# Fitting a minibinder to an acidic helix and a nonpolar loop

How can one small protein suit both charged and greasy surfaces? This site on the Activator of Hsp90 ATPase homolog 1-like protein from Thermoactinomycetaceae combines a helical stretch bearing carboxylates and tyrosines with a loop of valine, glycine and proline. Carboxylates need polar partners when they give up water, while nonpolar surfaces need a close fit.

The target sequence is: MAETYSLRLLRGRTKNRIVVIPFEEAWLSLEMPGPFNLKSWSVTVTGIEASGAEFLDNCYYYGDRTLTLEMETSGGKRLGGTVRIRSVAVGPQARAVFDGAGFLDGFESL

The starting design, a helical minibinder of 76 residues, is: SFEEFEAQFSPEADDPELRHLLRLFRRILRRMREVEAAAAAGEASEEEAREEIRELRRRALDVMEYLLYKYRKRQQ

Structure prediction before any mutation:
């Protein structure tokens, strides 16, 4: 069973930085074999502003592609977890995809 | 050329959005020069260098498109 949640806020955290990532559209995707069992999760972001795009591009090409995401759903639920950047494309509709790499904190409150 | 394109925006780097994109663009160009130099010195295979340059060129074009998009919007 797959579920998606629209996001309204996204921050990326590395060792020494917390960066707000402004976007046009973002969502959290969950794969749940059962109502309390999270198999996997991912985040997709589109329309990323220049500062966020630069930050993510740097993480992807010049870092280890790993960071912590802090998120709020459109409904106000706060979530977070470690991700690995699957892809980054910097253009007029800058886009990034993140694969969850562990627990999704706050998952039980969805 | 990418170098000529970059020079066109250098005087306007006081815009925060353009500054972010210009830094990214410059890093891609610098990496391209490094890859070319390594291949010319025999430190990397020509095939691996060609593939990396192809990818770097694609990324540079995407960033250039973003720069043009932002620049044109600020001129309006």
């Amino acid at each position: 069973m797959a579920e998606t949640y629209s996001l309204r806020l996204l921050r990326g955290r590395t060792k020494n930085r917390i960066v707000v990532i402004p976007f046009e559209e973002a969502w959290l995707s969950l794969e749940m074999p059962g109502p309390f069992n999270l198999k996997s999760w991912s985040v997709t972001v589109t329309g990323i502003e220049a500062s966020g795009a630069e930050f993510l591009d740097n993480c992807y090409y010049y870092g280890d592609r790993t960071l912590t995401l802090e998120m709020e759903t459109s409904g106000g639920k706060r979530l977070g977890g470690t991700v690995r950047i699957r892809s980054v494309a910097v253009g007029p509709q800058a886009r990034a995809v993140f694969d969850g790499a562990g627990f999704l904190d706050g998952f039980e409150s969805l | 050329s990418f170098e000529e394109f970059e020079a066109q925006f250098s005087p306007e780097a006081d815009d925060p959005e353009l500054r972010h994109l210009l830094r990214l663009f410059r890093r891609i160009l610098r990496r391209m020069r490094e890859v070319e130099a390594a291949a010319a010195a025999g430190e990397a295979s020509e095939e691996e260098a060609r593939e990396e340059i192809r990818e770097l060129r694609r990324r540079a074009l995407d960033v250039m498109e973003y720069l043009l998009y932002k620049y044109r919007k600020r001129q309006q």

Every structure and outcome here is a computed prediction, untested at the bench. In each trial, a script mutates the incumbent, meaning the best design so far. Residues belong to the binder unless identified as the target's.

## 1. Val63 and Tyr69

Does predicted binding rise after p.Val63Tyr and p.Tyr69Val? No, it falls sharply, and the starting design stays.

Val63 originally rests against target Val90, and Tyr69 against target Pro92. The variant cannot be placed reliably. A bulky ring at 63 may crowd the loop while a short valine at 69 loses reach, but the two effects cannot be separated.

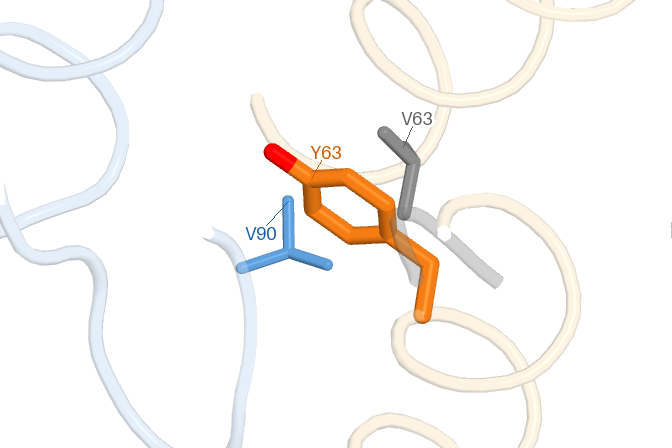
The p.Val63Tyr mutation beside target Val90, with the old side chain gray, the new one orange and the target blue. Dashes in these pictures mark polar contacts in a single prediction; the text follows the consensus of the predictions, so the two can differ.

## 2. Arg31 and Ala49

True or false: p.Arg31His with p.Ala49Asn is expected to favor binding? True, and both enter the incumbent.

On helix 2, Arg31 only grazes target Tyr62, whereas histidine lies against it and forms a hydrogen bond. Arg59 gains a hydrogen bond to the same tyrosine. Position 49 makes no lasting contact either way, so the compact, polar histidine ring is the likelier contributor, though it is not tested alone.

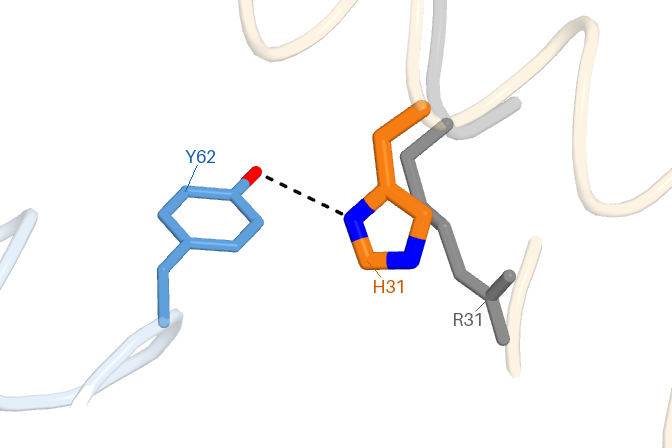
The p.Arg31His mutation beside target Tyr62.

## 3. Leu24, Arg27, Arg59 and Val63

Are p.Leu24Phe, p.Arg27Phe, p.Arg59Gln and p.Val63Phe bad news for modelled binding? Yes, it suffers badly, and the incumbent stays.

Leu24 and Val63 normally share target Val90, Arg27 hydrogen-bonds to target Asn58, and Arg59 forms a salt bridge with target Asp57. No dependable complex emerges afterward. Three new rings may overfill the interface, and glutamine cannot supply arginine's charge.

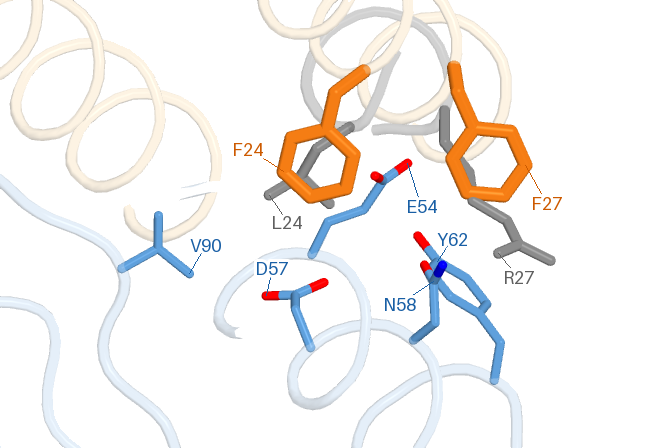
The p.Arg27Phe and p.Leu24Phe mutations, overlaid on the earlier pose, with target Glu54, Asp57, Asn58, Tyr62 and Val90.

## 4. Glu17 and Tyr66

May we ask whether p.Glu17Gln and p.Tyr66Leu harm predicted binding? They do, severely, and neither is kept.

Tyr66, on helix 3, covers target Val90, Gly91 and Pro92 and hydrogen-bonds to the backbone of target Ile48. Glu17 sits near the like charge of target Glu49, so neutralizing it looks harmless. Yet the variant has no convincing placement, perhaps because leucine lacks tyrosine's broad face.

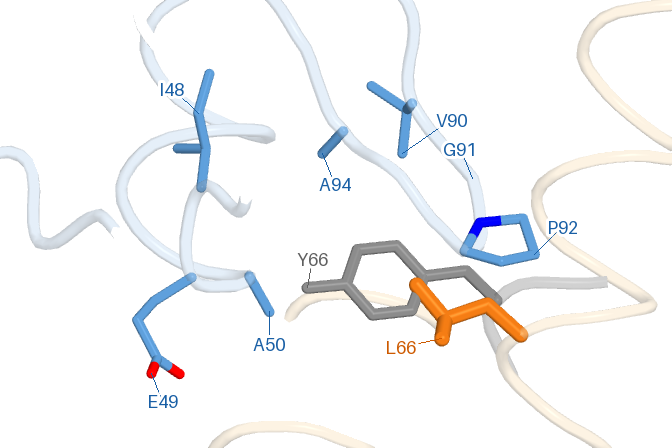
The p.Tyr66Leu mutation among target residues including Ile48, Val90, Gly91 and Pro92.

## 5. Tyr66

Does computed binding rise with p.Tyr66Trp alone? Yes, greatly, and this becomes the incumbent.

Tryptophan gives up the hydrogen bond to target Ile48 but keeps the contacts with target Val90, Gly91 and Pro92, adding target Glu49, Ala50, Ala53 and Ala94. Its larger ring system seems well suited to spanning the small residues of helix and loop. Elsewhere, Asp62 reaches target Val90, Leu24 leaves target Glu54, and Glu17 is no longer close to the charge of target Glu49.

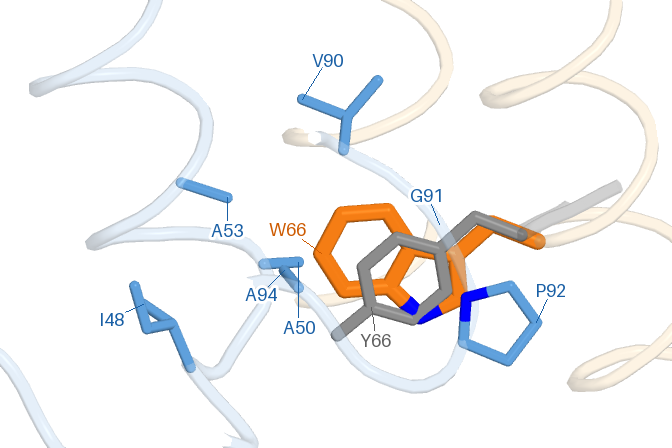
The p.Tyr66Trp mutation with target Ile48, Ala50, Ala53, Val90, Gly91, Pro92 and Ala94.

## 6. Arg23, Ile28, His31 and Arg59

True or false: p.Arg23Phe, p.Ile28Tyr, p.His31Val and p.Arg59Trp favor predicted binding? False; they strongly disfavor it and are dropped.

In the incumbent, Arg23 and Arg59 pair with target Glu54 and Asp57, His31 bonds to target Tyr62, and Ile28 has no regular partner. The variant's position is uncertain. Facing two carboxylates with uncharged rings plausibly costs much of the electrostatic attraction.

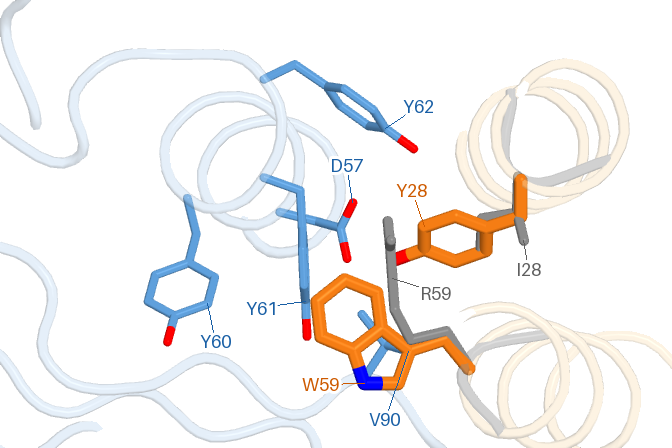
The p.Arg59Trp and p.Ile28Tyr mutations, overlaid on the earlier pose, with target Asp57, Tyr60, Tyr61, Tyr62 and Val90.

## 7. Leu21, Leu24, Arg59 and Glu65

Do p.Leu21Phe, p.Leu24Ile, p.Arg59Asp and p.Glu65Ala spell trouble? Yes, predicted binding plunges, and the incumbent holds.

Beforehand, Leu21 touches target Ala50, Leu24 meets target Asp57 and Val90, and Glu65 leans on target Pro92. Afterward, there is no trustworthy arrangement to inspect. One suspect is the charge reversal at 59, which could turn the salt bridge with target Asp57 into repulsion.

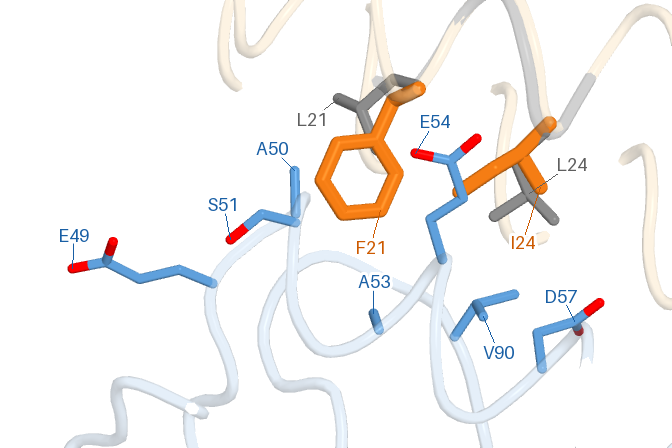
The p.Leu24Ile and p.Leu21Phe mutations, overlaid on the earlier pose, near target Ala50, Glu54, Asp57 and Val90.

## 8. Arg27, Ile28, His31 and Asp62

Might p.Arg27Tyr, p.Ile28Met, p.His31Gln and p.Asp62Asn be bad news? Yes, modelled binding is far weaker, so all are discarded.

Tyr27 loses arginine's hydrogen bond to target Asn58, and Gln31 touches target Tyr62 without histidine's hydrogen bond. Met28 only brushes the target, Asn62 stays against target Val90, and Tyr69 comes off target Pro92. Several small losses may be adding up.

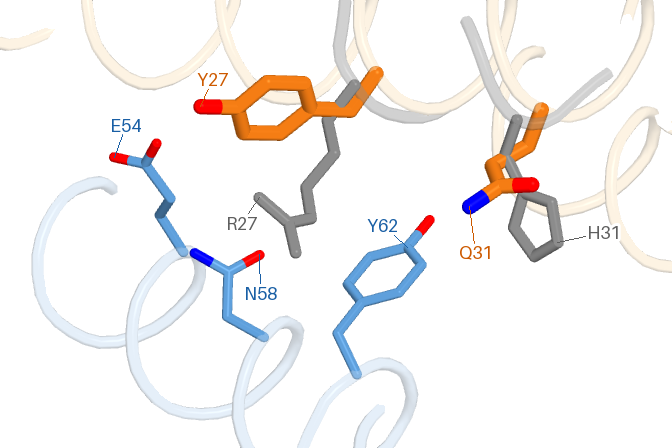
The p.Arg27Tyr and p.His31Gln mutations with target Glu54, Asn58 and Tyr62.

## 9. Asp62 and Leu67

Is binding expected to rise after p.Asp62Ala and p.Leu67Met? Yes, it rises, and both are carried forward.

Alanine touches target Val90 just as aspartate does, and position 67 has no persistent contact before or after. The contacts therefore leave the gain unexplained, although removing a charge beside a nonpolar valine could make that patch easier to bury.

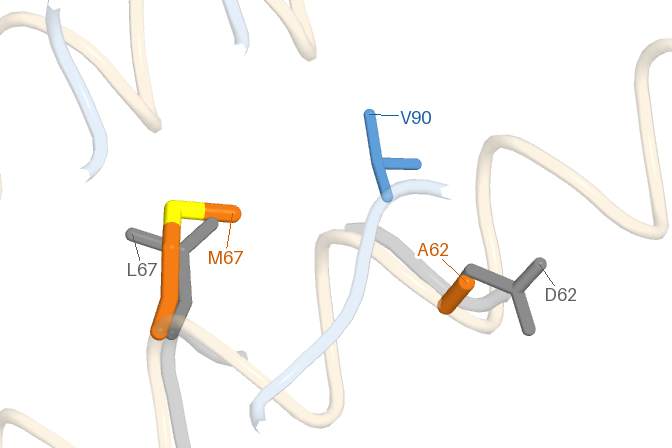
The p.Asp62Ala and p.Leu67Met mutations with target Val90.

## 10. Arg23, Arg27, Arg59 and Ala62

True or false: p.Arg23His, p.Arg27Lys, p.Arg59Leu and p.Ala62Val improve computed binding? False; it drops steeply, and none survives.

The variant finds no reliable seat on the target. It lacks both arginines that bridge to target Glu54 and Asp57, and neither leucine nor a mostly neutral histidine is a likely substitute. Valine at 62 may also crowd target Val90, where alanine fits.

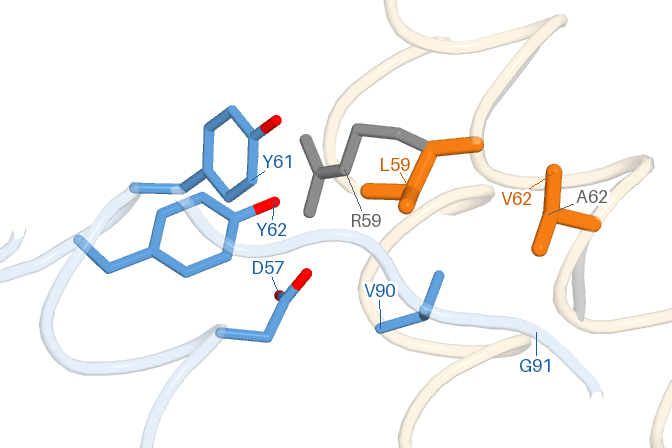
The p.Arg59Leu and p.Ala62Val mutations, overlaid on the earlier pose, with target Asp57, Tyr61, Tyr62, Val90 and Gly91.

## 11. Arg23

Is p.Arg23Gln by itself bad news? Yes, predicted binding weakens, so arginine stays.

Arg23 lies along target Glu54 and forms a salt bridge with it, whereas glutamine hardly reaches it. His20 also loses its hydrogen bond to that glutamate. Arg27 takes up a salt bridge there, apparently without making up the loss. This single mutation suggests that a long, positive side chain matters at 23.

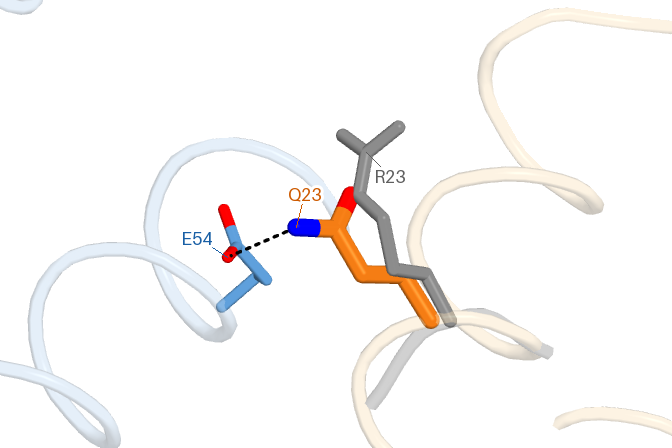
The p.Arg23Gln mutation beside target Glu54.

## 12. Arg27 and Met32

May we ask whether p.Arg27Thr and p.Met32Leu do harm? No, modelled binding is about the same, and the incumbent is retained.

Threonine preserves arginine's contact with target Tyr62, while neither residue at 32 engages the target consistently. Arg27 has no salt bridge in this incumbent, which may explain why its charge is dispensable.

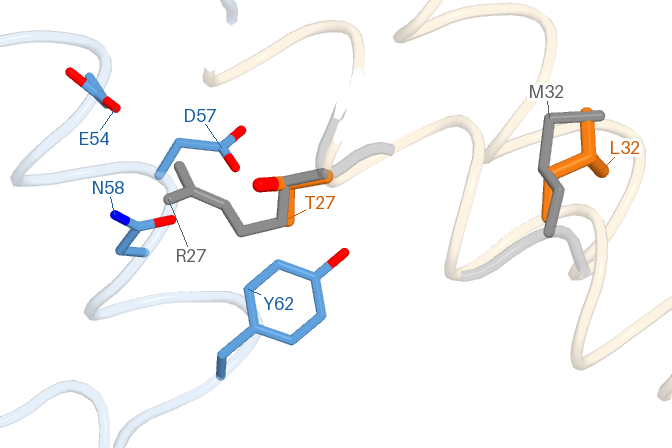
The p.Arg27Thr and p.Met32Leu mutations with target Glu54, Asp57, Asn58 and Tyr62.

## 13. Glu17 and His31

Does predicted binding rise with p.Glu17Arg and p.His31Phe? No, it falls a long way, and the pair is rejected.

Glu17 touches target Ala50, but arginine finds no stable partner despite the acidic neighborhood. Phe31 still lies against target Tyr62 but cannot make histidine's hydrogen bond. A ring alone may be insufficient there, though either mutation could be responsible.

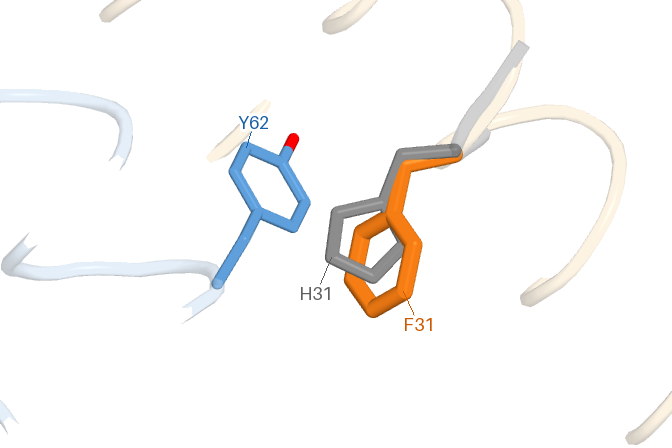
The p.His31Phe mutation beside target Tyr62.

## 14. Glu17, Arg23, His31 and Glu55

True or false: p.Glu17Leu, p.Arg23Lys, p.His31Ile and p.Glu55Ala are expected to help binding? False; the prediction is far worse, and the incumbent stands.

Lysine keeps the salt bridge to target Glu54 but loses arginine's packing. Ile31 touches target Tyr62 without a hydrogen bond, Ala55 forfeits glutamate's bond to target Tyr61, and Leu17 merely skims target Glu49 and Ala50. Keeping the charge at 23 seems unable to offset these losses.

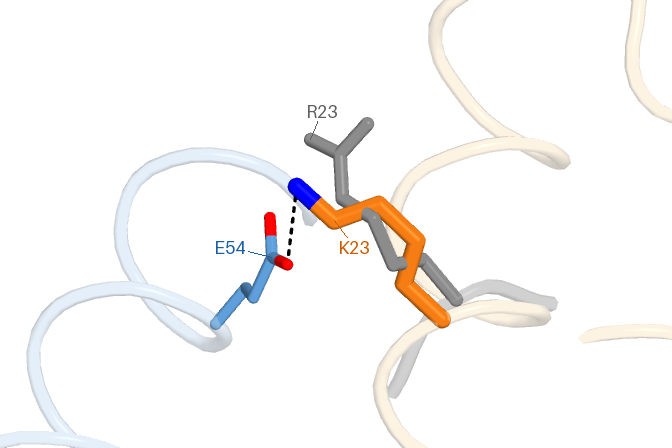
The p.Arg23Lys mutation beside target Glu54.

## 15. Ser10, Leu18, Arg58 and Tyr69

Are p.Ser10Glu, p.Leu18Met, p.Arg58Gln and p.Tyr69Glu bad news? No, good news: computed binding rises, and all four join the incumbent.

Glu69 rests on target Pro92 as tyrosine does, so that contact needs no ring. The other three positions have no sustained target contact in either design. Meanwhile, Arg27 gains a salt bridge to target Asp57 and a hydrogen bond to the backbone of target Glu54. The benefit may be indirect, and no single mutation can claim it.

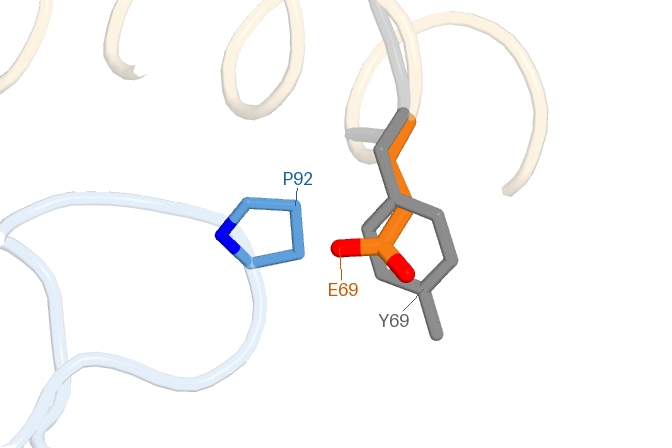
The p.Tyr69Glu mutation beside target Pro92.

## 16. Gln8 and Arg27

Might p.Gln8Ala and p.Arg27Ala hurt predicted binding? No, it stays roughly level, and the incumbent is unchanged.

Position 8 has no regular target partner either way. Alanine at 27 surrenders arginine's contacts with target Glu54, Asp57 and Asn58 and only grazes target Tyr62. The contacts do not explain this tolerance, a reminder that a well-connected side chain may contribute little overall.

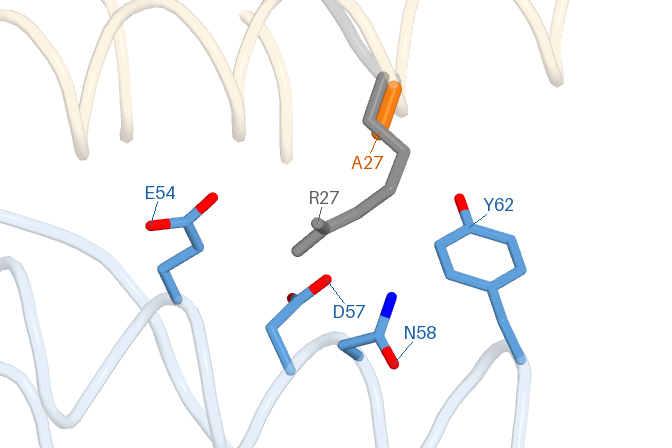
The p.Arg27Ala mutation with target Glu54, Asp57, Asn58 and Tyr62.

## 17. Glu17, Arg23, Arg27 and Glu34

Does modelled binding rise after p.Glu17Asp, p.Arg23Glu, p.Arg27Ile and p.Glu34Gln? No, it falls, and the set is dropped.

Glu23 loses the salt bridge to target Glu54 and scarcely touches it. Ile27 keeps only target Tyr62, Asp17 settles against target Ala50, and position 34 remains unengaged. Given the earlier result with glutamine at 23, the charge reversal there is a plausible cause.

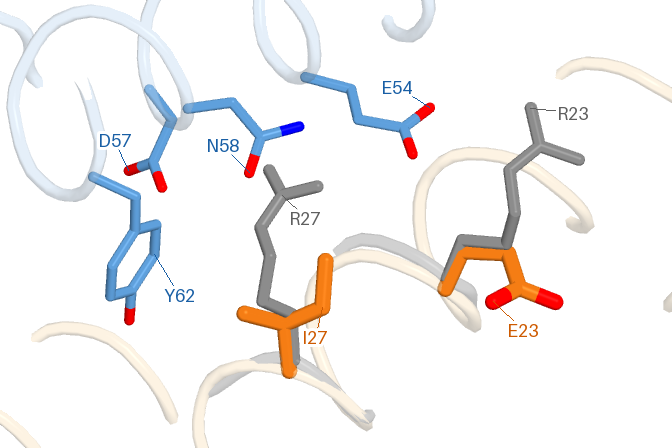
The p.Arg27Ile and p.Arg23Glu mutations with target Glu54, Asp57, Asn58 and Tyr62.

## 18. Glu4 and Glu55

True or false: p.Glu4Ala and p.Glu55Gly favor predicted binding? False; it is essentially unaffected, and neither is adopted.

Neither position holds a consistent target contact in this incumbent or in the variant. Glycine can destabilize a helix, but no net penalty appears for this pair.

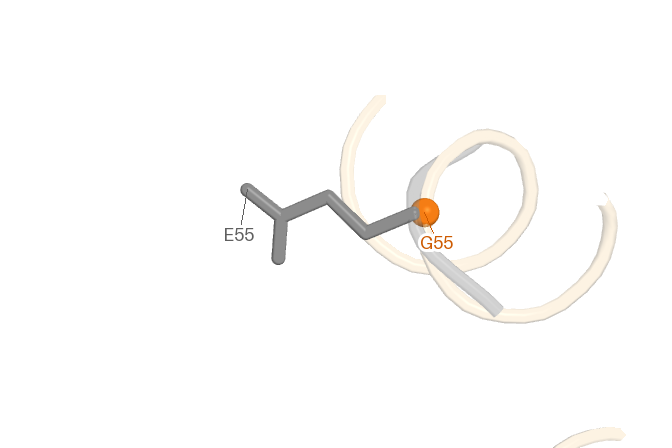
The p.Glu55Gly mutation, with no target residue near enough to draw.

## What this target wants

The best design comes from trial 15 and is predicted to bind far better than the start, with a confidently modelled interface. It carries p.Ser10Glu, p.Leu18Met, p.Arg31His, p.Ala49Asn, p.Arg58Gln, p.Asp62Ala, p.Tyr66Trp, p.Leu67Met and p.Tyr69Glu.

Its sequence is: SFEEFEAQFEPEADDPEMRHLLRLFRRILRHMREVEAAAAAGEASEEENREEIRELRQRALAVMEWMLEKYRKRQQ

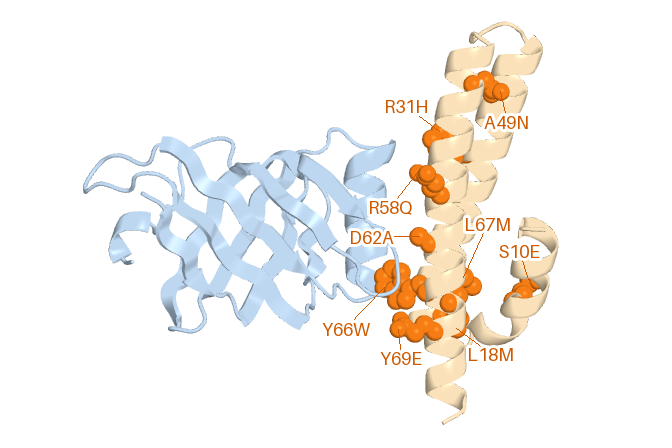
The final complex, with the target pale blue, the binder pale orange and side chains that differ from the start as orange spheres.

At the nonpolar loop, the predictions favor a broad aromatic at 66, where tryptophan gives the only gain traced to one mutation. Modest hydrophobic side chains, Leu24, Ala62 and Val63, surround target Val90. Leu21 covers target Ala50, while Glu65 and Glu69 rest against target Pro92.

Along the acidic helix, they favor Arg23 and Arg59 opposite target Glu54 and Asp57, with His20 and His31 hydrogen-bonding to target Glu54 and Tyr62. Of these, only Arg23 is tested alone, and His20 is never varied. Position 27 is more forgiving, accepting threonine or alanine.

The predictions argue against neutralizing or reversing the charge at 23. Less certainly, because the mutations come in groups, they also discourage replacing Arg59 or His31, shrinking 66 to leucine, and putting bulky rings at 24 or 63.